# Reviewing a minibinder interface on a Scalindua DUF551 protein

The target is a DUF551 domain-containing protein from Candidatus Scalindua sp., and the sequence used may be a single domain of it.

Target sequence: MNWISVKDKLPDEGKWVLIYYYEGGAKESDPPIIEGVEEAKLAIDREMYPNHPVNVWLSPRGFFGGGEVTHWMPKPDFPKKSKSYENSPVLAEYMKILIERIVKNREKIIEAFIAETGLKPSECEQVIESRVDGTSFYIRKRKKE

The site follows a helical stretch from V90 to E116, flanked by a loop around Y85 and strands between R131 and I139. The binder is a 64-residue minibinder with two helices.

Starting design: SLPPEEKKLLKLGKELIEDIGLLAFLKTKATSDPKKKAQIIKKASDEADQVRQEVPDTVIEVFG

This is the structural model for those sequences.
Amino acid sequence: MNWISVKDKLPDEGKWVLIYYYEGGAKESDPPIIEGVEEAKLAIDREMYPNHPVNVWLSPRGFFGGGEVTHWMPKPDFPKKSKSYENSPVLAEYMKILIERIVKNREKIIEAFIAETGLKPSECEQVIESRVDGTSFYIRKRKKE
Amino acid sequence: SLPPEEKKLLKLGKELIEDIGLLAFLKTKATSDPKKKAQIIKKASDEADQVRQEVPDTVIEVFG
């Protein structure tokens, strides 16, 4: 699979793809300000400038403007394995570690939100949204009835 | 389609990366010091990069 230039073609909106993003430093000899590969999906903004649509790339780190994303590619399927392993002790242990990190980070997120907003815990709402490829966690002020 | 175990691993890795980003965002809101903001962003980026490396490496080791 090859990287596709956004100048040549865009993916379907809302389809999770791999993006390559790059922003050069002040001088060409400087390291880039940002560079990397990430999962993202295209969401074209047609409302602010109806005759001049703006590409927005939504990712787990937030979002990127169209100028920073230069290439994308479809997510490859995982390689097929010569063996199937339904219960791997290594995989199970690693998943446990990831879950523990997620729980600890979400506790810190709740603490940080309360500290920033001054809200009581009873005034906060934790939100879990389901997606095709996982779940997203947010915290926000609870809406009154 | 992907095997169920690989799919679960990818989902967990992505959730962790999203949470790292959210925590960093909230921490940058708690300070007006540009140096502290830059440190928070760098730490979160390094943590996210480590997760991205660990998830692919683990998938290759277990399923490769």

Residue numbers up to 64 are the binder's unless marked otherwise, and higher ones are the target's. All structures and binding effects here are computed, not measured, and reflect how a prediction model judges the interface. Each round mutates the working design, the best so far.

## The strand edge and the second helix

Round 1 makes E18→T and F63→Y. E18 forms a salt bridge with target R131 and a hydrogen bond with S136, while F63 rests on K81. The variant is predicted to bind far worse, and no reliable complex emerges. Losing E18's polar contacts may contribute, as may the added hydroxyl at 63.

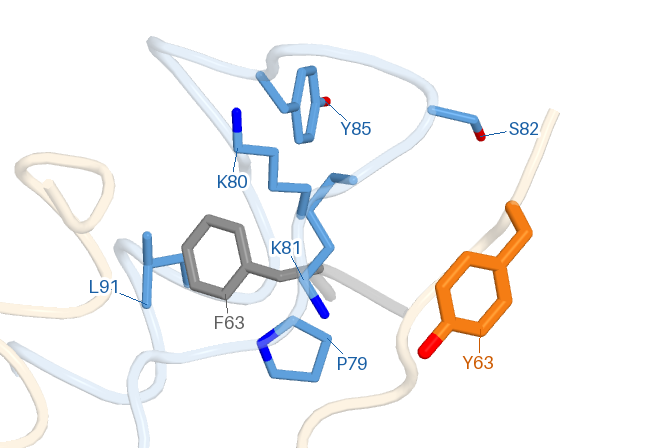
F63→Y overlaid on the earlier pose, with the old side chain gray, the new one orange, and target residues including K81, Y85 and L91 blue. The close-ups each come from a single predicted structure, whose polar contacts are dashed; some don't hold up in repeat predictions, and the text doesn't count them.

Round 2 pairs A30→S with T58→I. A30 has no steady partner, and T58 lies against target Y94. This version is predicted to bind better and becomes the working design. I58 stays on Y94, S30 remains free, and L22 picks up Y138. Isoleucine plausibly suits the aromatic ring better than polar threonine, though neither mutation is tested alone.

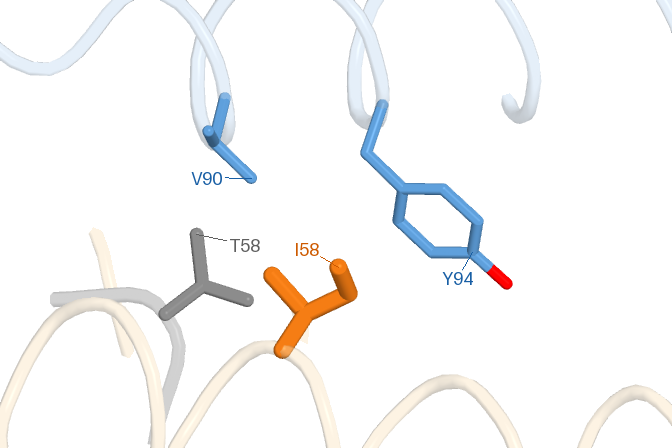
T58→I beside target V90 and Y94.

## Along the first helix

Round 3 introduces K7→R, L12→F and F63→L. K7 makes no lasting contact, L12 nestles among target L98, I99 and I102, and F63 now touches Y85. Predicted binding is far worse, with no dependable placement. Phenylalanine may crowd the aliphatic patch, and losing the ring at 63 could add to the cost.

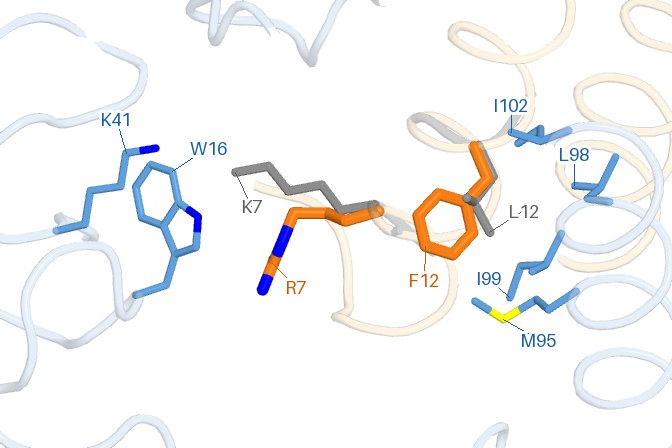
L12→F and K7→R overlaid on the earlier pose, with target W16, K41, L98, I99 and I102.

Round 4 combines E15→R, L16→Q, L26→Y and K29→R. E15 pairs with target R106 and hydrogen-bonds to T135, and L16 lies on R101 and I102. Further along, L26 meets I109, A112 and F113, and K29 touches E116. The result is predicted to bind far worse. Its position is uncertain, but repulsion between R15 and R106 and poorer nonpolar packing are plausible causes.

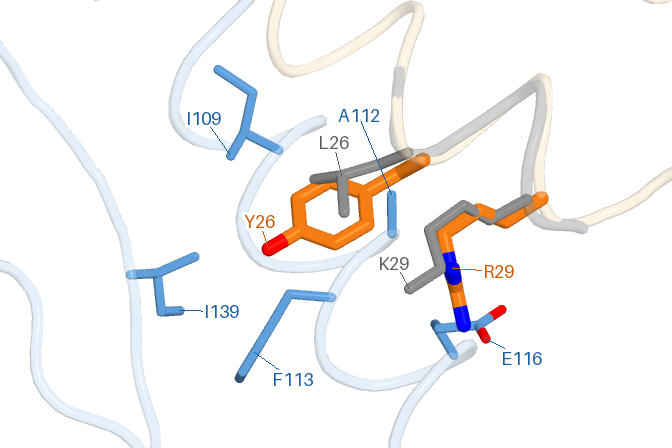
L26→Y and K29→R on the earlier pose, near target A112, F113 and E116.

Round 5 tries E6→Q, L22→Q, D57→N and I58→T. L22 contacts target I109 and Y138, I58 covers Y94, and the two acids have no steady partners. Together the mutations are predicted to bind far worse, leaving no trustworthy structure to explain why. One reverses a mutation from round 2, but its share of the loss is unknown.

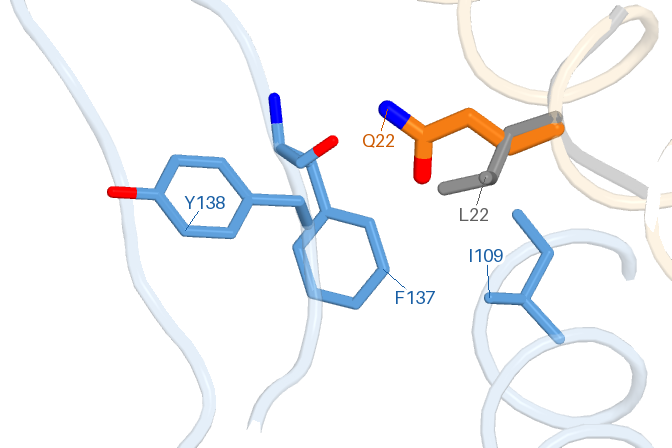
L22→Q on the earlier pose, with target I109, F137 and Y138.

## Opposite the target's arginines

Round 6 brings E5→I, L16→F, E18→Q and E54→L. E5 leans on target Y85 and L91, and L16 on R101 and I102. E18 hydrogen-bonds to S136, while E54 bonds to Y94 and pairs with R101. The binder is predicted to bind far worse and finds no convincing position. Removing three acids may spoil its match to this arginine-bearing surface, and leucine can make neither of E54's polar interactions.

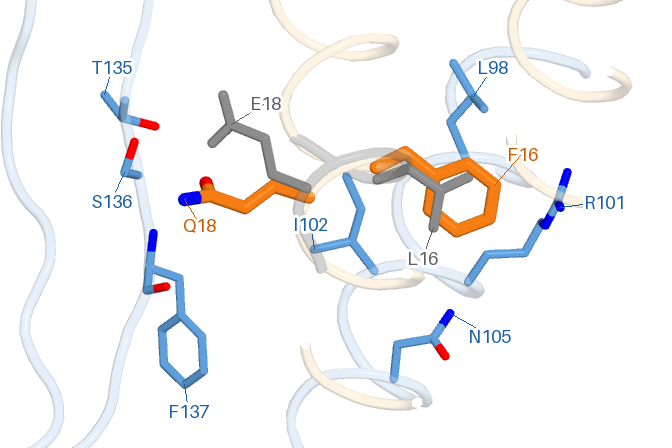
L16→F and E18→Q on the earlier pose, near target R101, I102 and S136.

Round 7 makes K7→N, E15→R and V55→L. K7 is free, E15 engages target R106 and T135, and V55 grazes Y94. The prediction is for worse binding. R15 touches I102 but loses the T135 bond and sits close to R106, while L55 only brushes L98. E54 also gives up its Y94 hydrogen bond as E61 gains one. Turning a salt bridge into a like-charge encounter is the likeliest cost.

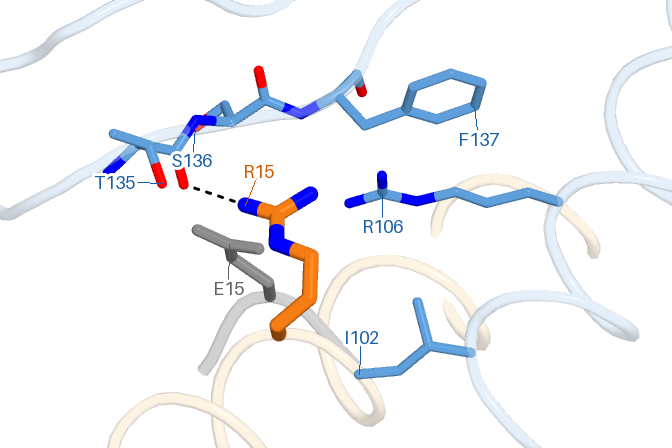
E15→R among target I102, R106 and T135.

In round 8, D19→Q and E54→S replace two acids. D19 pairs with target R106 and touches I109, and E54 holds R101 and Y94. The pair is predicted to bind far worse, without a reliable binding mode. Surrendering both salt bridges at once is a reasonable explanation, and serine is probably too short to reach E54's partners.

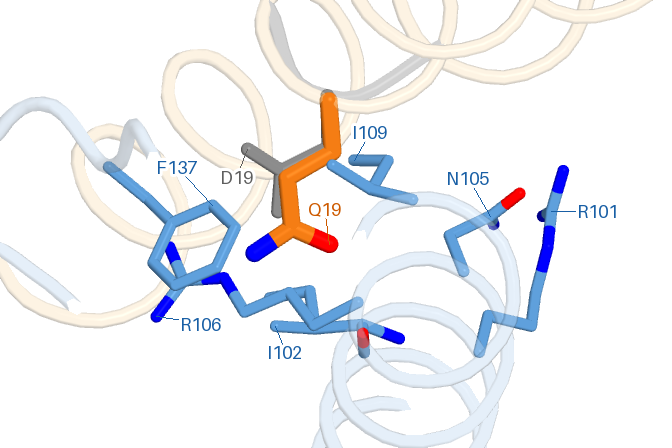
D19→Q on the earlier pose, beside target R106 and I109.

Round 9 applies E15→K, D19→L and E54→K. The first two acids share target R106, and the third pairs with R101. Binding is again predicted to be far worse. No credible complex forms, probably because lysines would face both arginines in place of complementary charges.

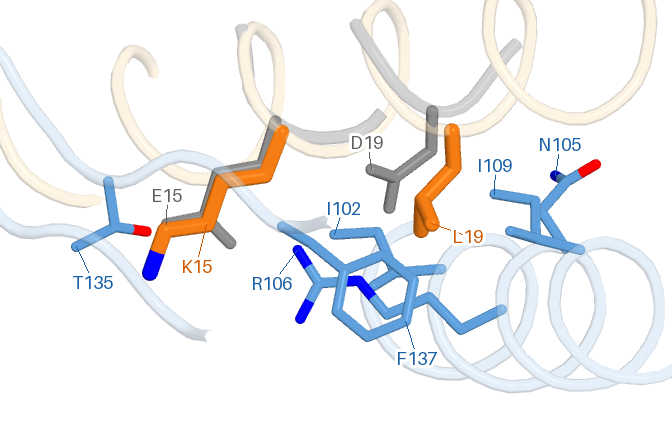
D19→L and E15→K on the earlier pose, around target R106, I109 and T135.

Round 10 tests E5→I, K7→L and E15→H. E5 touches target Y85 and L91, K7 has no regular contact, and E15 links R106 and T135. This variant is predicted to bind far worse and cannot be placed with confidence. Histidine cannot supply E15's negative charge, which may account for part of the loss.

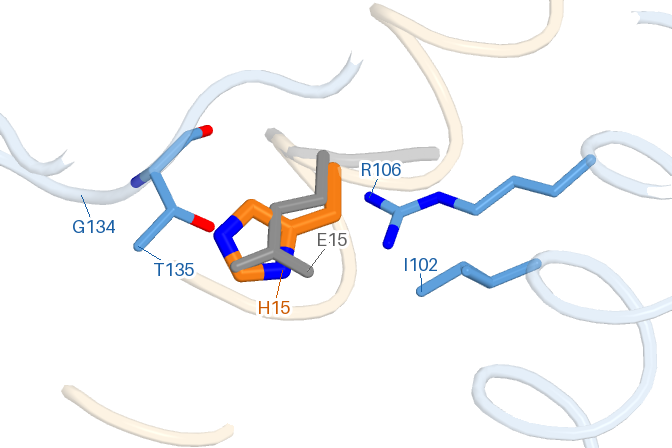
E15→H on the earlier pose, near target R106 and T135.

Round 11 groups L16→Q, D19→A and I20→V. L16 sits on target R101 and I102, D19 on R106 and I109, and I20 skims N105. The outcome is far worse predicted binding, with no settled arrangement. Making one side chain polar while shortening two neighbours may strip too much packing from the middle of the helix.

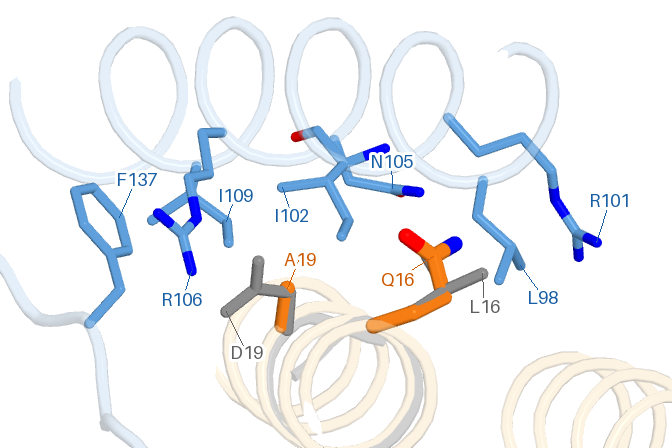
L16→Q and D19→A on the earlier pose, with target R101, I102, R106 and I109.

## Around target I109 and F137

Round 12 makes S1→N, K11→R, L26→I and S30→A. K11 touches target G134, L26 spans I109, A112 and F113, and neither serine has a steady partner. The design is predicted to bind better, and all four mutations carry forward. R11 keeps G134, I26 retains A112 and F113, and A30 just reaches E116. E61 replaces E54 as Y94's hydrogen-bond partner. These small shifts do not explain the gain.

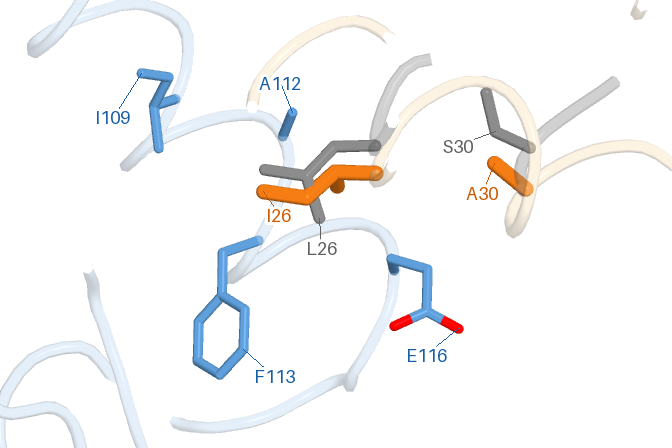
L26→I and S30→A beside target A112, F113 and E116.

Round 13 introduces L22→Q, D49→N and P56→K. L22 lies against target I109, F137 and Y138, while the other two make no lasting contact. Predicted binding is better, making this the working design. Q22 keeps I109 and Y138 and hydrogen-bonds to the F137 backbone, and L9 and E54 regain Y94. Glutamine may suit a spot where nonpolar side chains adjoin accessible strand backbone. It cannot take sole credit, and the same mutation fares poorly with its round 5 companions.

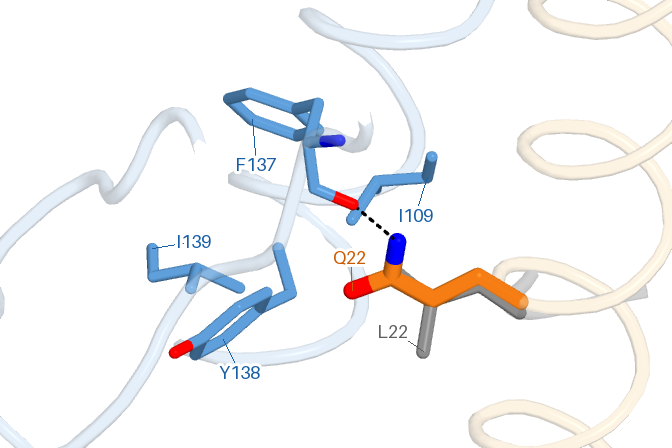
L22→Q with target I109, F137 and Y138.

## The helical face around target Y94

Round 14 combines L9→M, L12→W, Q22→I and E54→W. L9 touches target Y94 and M95, and L12 fits against L98, I99 and I102. Q22 bonds to the F137 backbone, and E54 engages Y94 and R101. The variant is predicted to bind far worse. M9 keeps only M95, W12 trades I99 for M95, I22 keeps only I109, and W54 moves to I97 and L98. The added bulk apparently cannot replace the lost polar interactions.

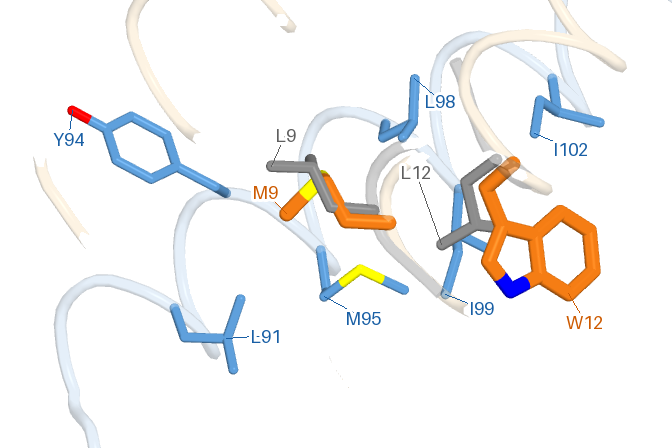
L12→W and L9→M against target Y94, M95, L98 and I102.

Round 15 tries P3→L and L9→T, where P3 rests on target Y85 and L9 on Y94 and M95. This pair is predicted to bind worse. L3 still meets Y85, but T9 touches only L91, suggesting that threonine is too short and polar to cover leucine's patch.

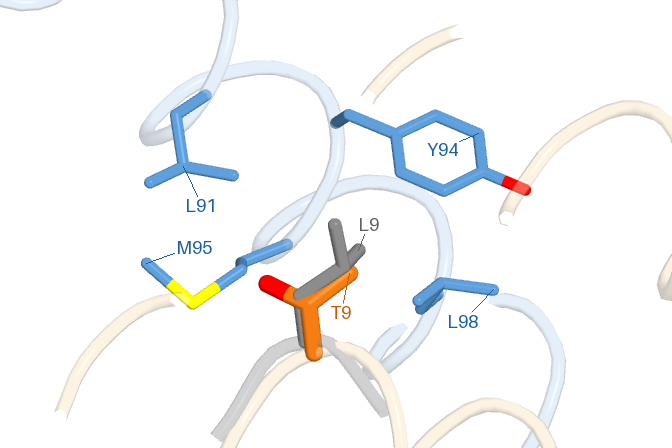
L9→T near target L91, Y94 and M95.

Round 16 makes L16→D and V51→Y. L16 contacts target R101 and I102, while V51 lightly touches Y94 and R101. The prediction is worse binding, even though D16 forms a salt bridge with R101 and Y51 lies against it. Both L9 and E54 lose Y94. A charge beside nonpolar I102 may cost more than the new pairing returns, or the tyrosine may disturb its neighbours.

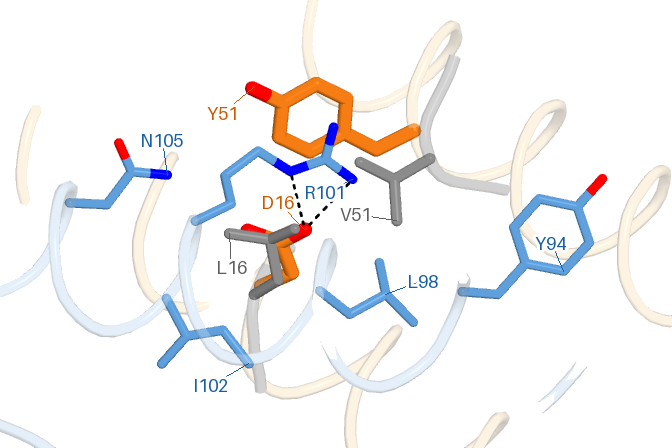
L16→D and V51→Y with target Y94, R101 and I102.

## The middle of the site and its flanking loops

Round 17 pairs D19→N with V51→I. D19 meets target R106 and I109, and V51 grazes Y94 and R101. The variant is predicted to bind about as well, so the working design stays. N19 keeps I109 without the salt bridge, I51 settles on R101, and E15 loses its T135 bond while gaining I102. The charge at 19 may be dispensable when size is preserved, or extra packing may offset its loss.

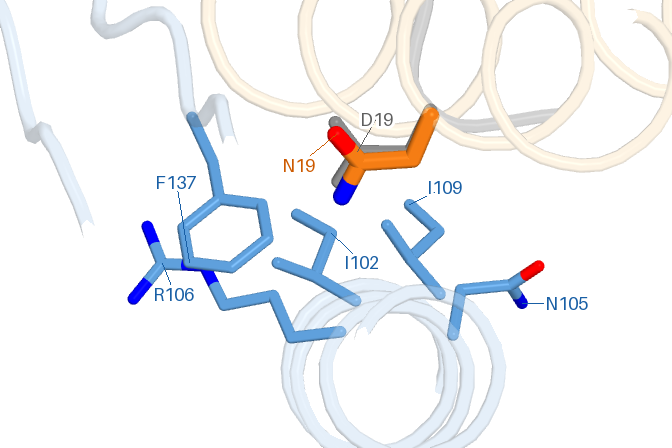
D19→N beside target R106 and I109.

Round 18 applies L9→M, R11→Y, K14→Q and D19→F. L9 covers target Y94 and M95, R11 touches G134, and K14 and D19 form salt bridges with D133 and R106 respectively. Predicted binding is far worse, and the placement is unreliable. Removing two charge pairs while forcing a ring into position 19 is a plausible cause.

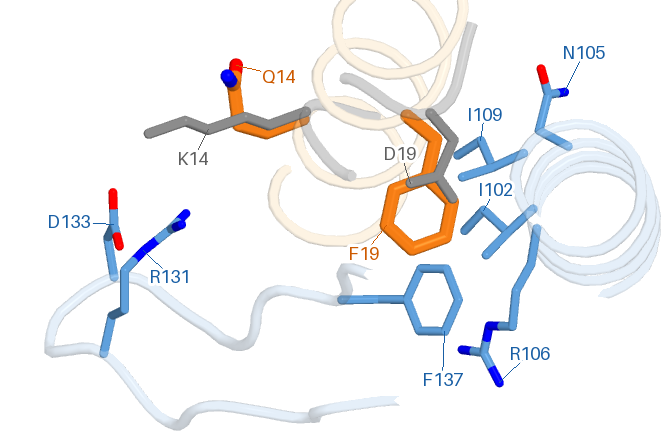
D19→F and K14→Q with target R106, I109, R131 and D133.

Round 19 makes R11→F, I20→L, E54→D and F63→Y. R11 touches target G134, I20 skims N105, E54 holds Y94 and R101, and F63 lies on Y85 and L91. This combination is predicted to bind worse, and the binder shifts. F11 moves to D133, L20 still skims N105, and Y63 loses L91. D54 touches Y94 but makes neither polar interaction, suggesting that reach matters here as well as charge.

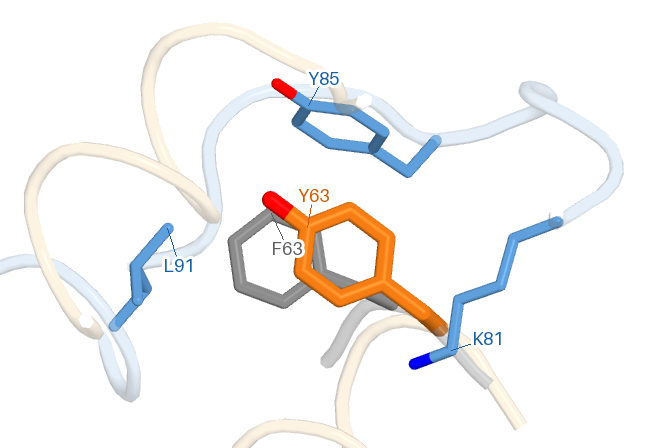
F63→Y with the old binder overlaid on the new pose, near target K81, Y85 and L91.

## The whole interface

The best design comes from round 13 and differs from the start by S1→N, K11→R, L22→Q, L26→I, D49→N, P56→K and T58→I. It is predicted to bind far better than the start, with a confidently modelled interface.

Final design: NLPPEEKKLLRLGKELIEDIGQLAFIKTKATSDPKKKAQIIKKASDEANQVRQEVKDIVIEVFG

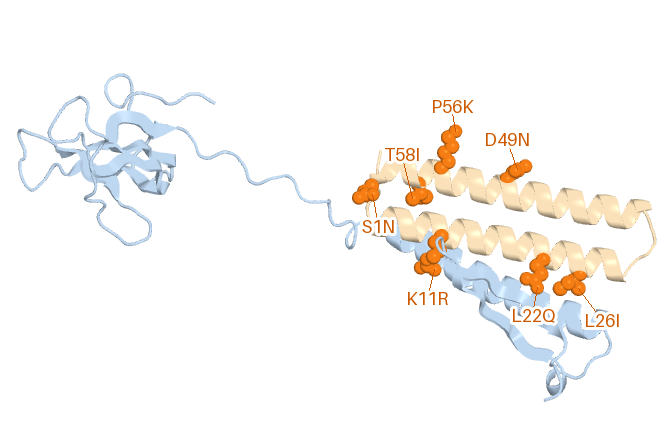
The final complex, with the target pale blue, the binder pale orange, and side chains that differ from the start as orange spheres.

The predictions favor an aliphatic stripe on the binder's first helix, with L9, L12, L16, L23 and I26 following the target from Y94 to F113. On the second helix, I58, V62 and F63 cover the patch formed by target Y85, V90, L91 and Y94.

Around that core, they favor glutamate at 15 for target R106 and T135, and at 54 for R101 and Y94. K14 and E18 complement D133 and R131. Position 19 appears to suit a compact aspartate or asparagine, and glutamine at 22 can combine packing with a backbone hydrogen bond.

The predictions disfavor designs with positive charge at 15, a shorter or non-acidic residue at 54, aromatic bulk at 12, 16 or 19, or polar residues at 9 and 16. Every round changes several residues, so these preferences for individual positions remain inferences.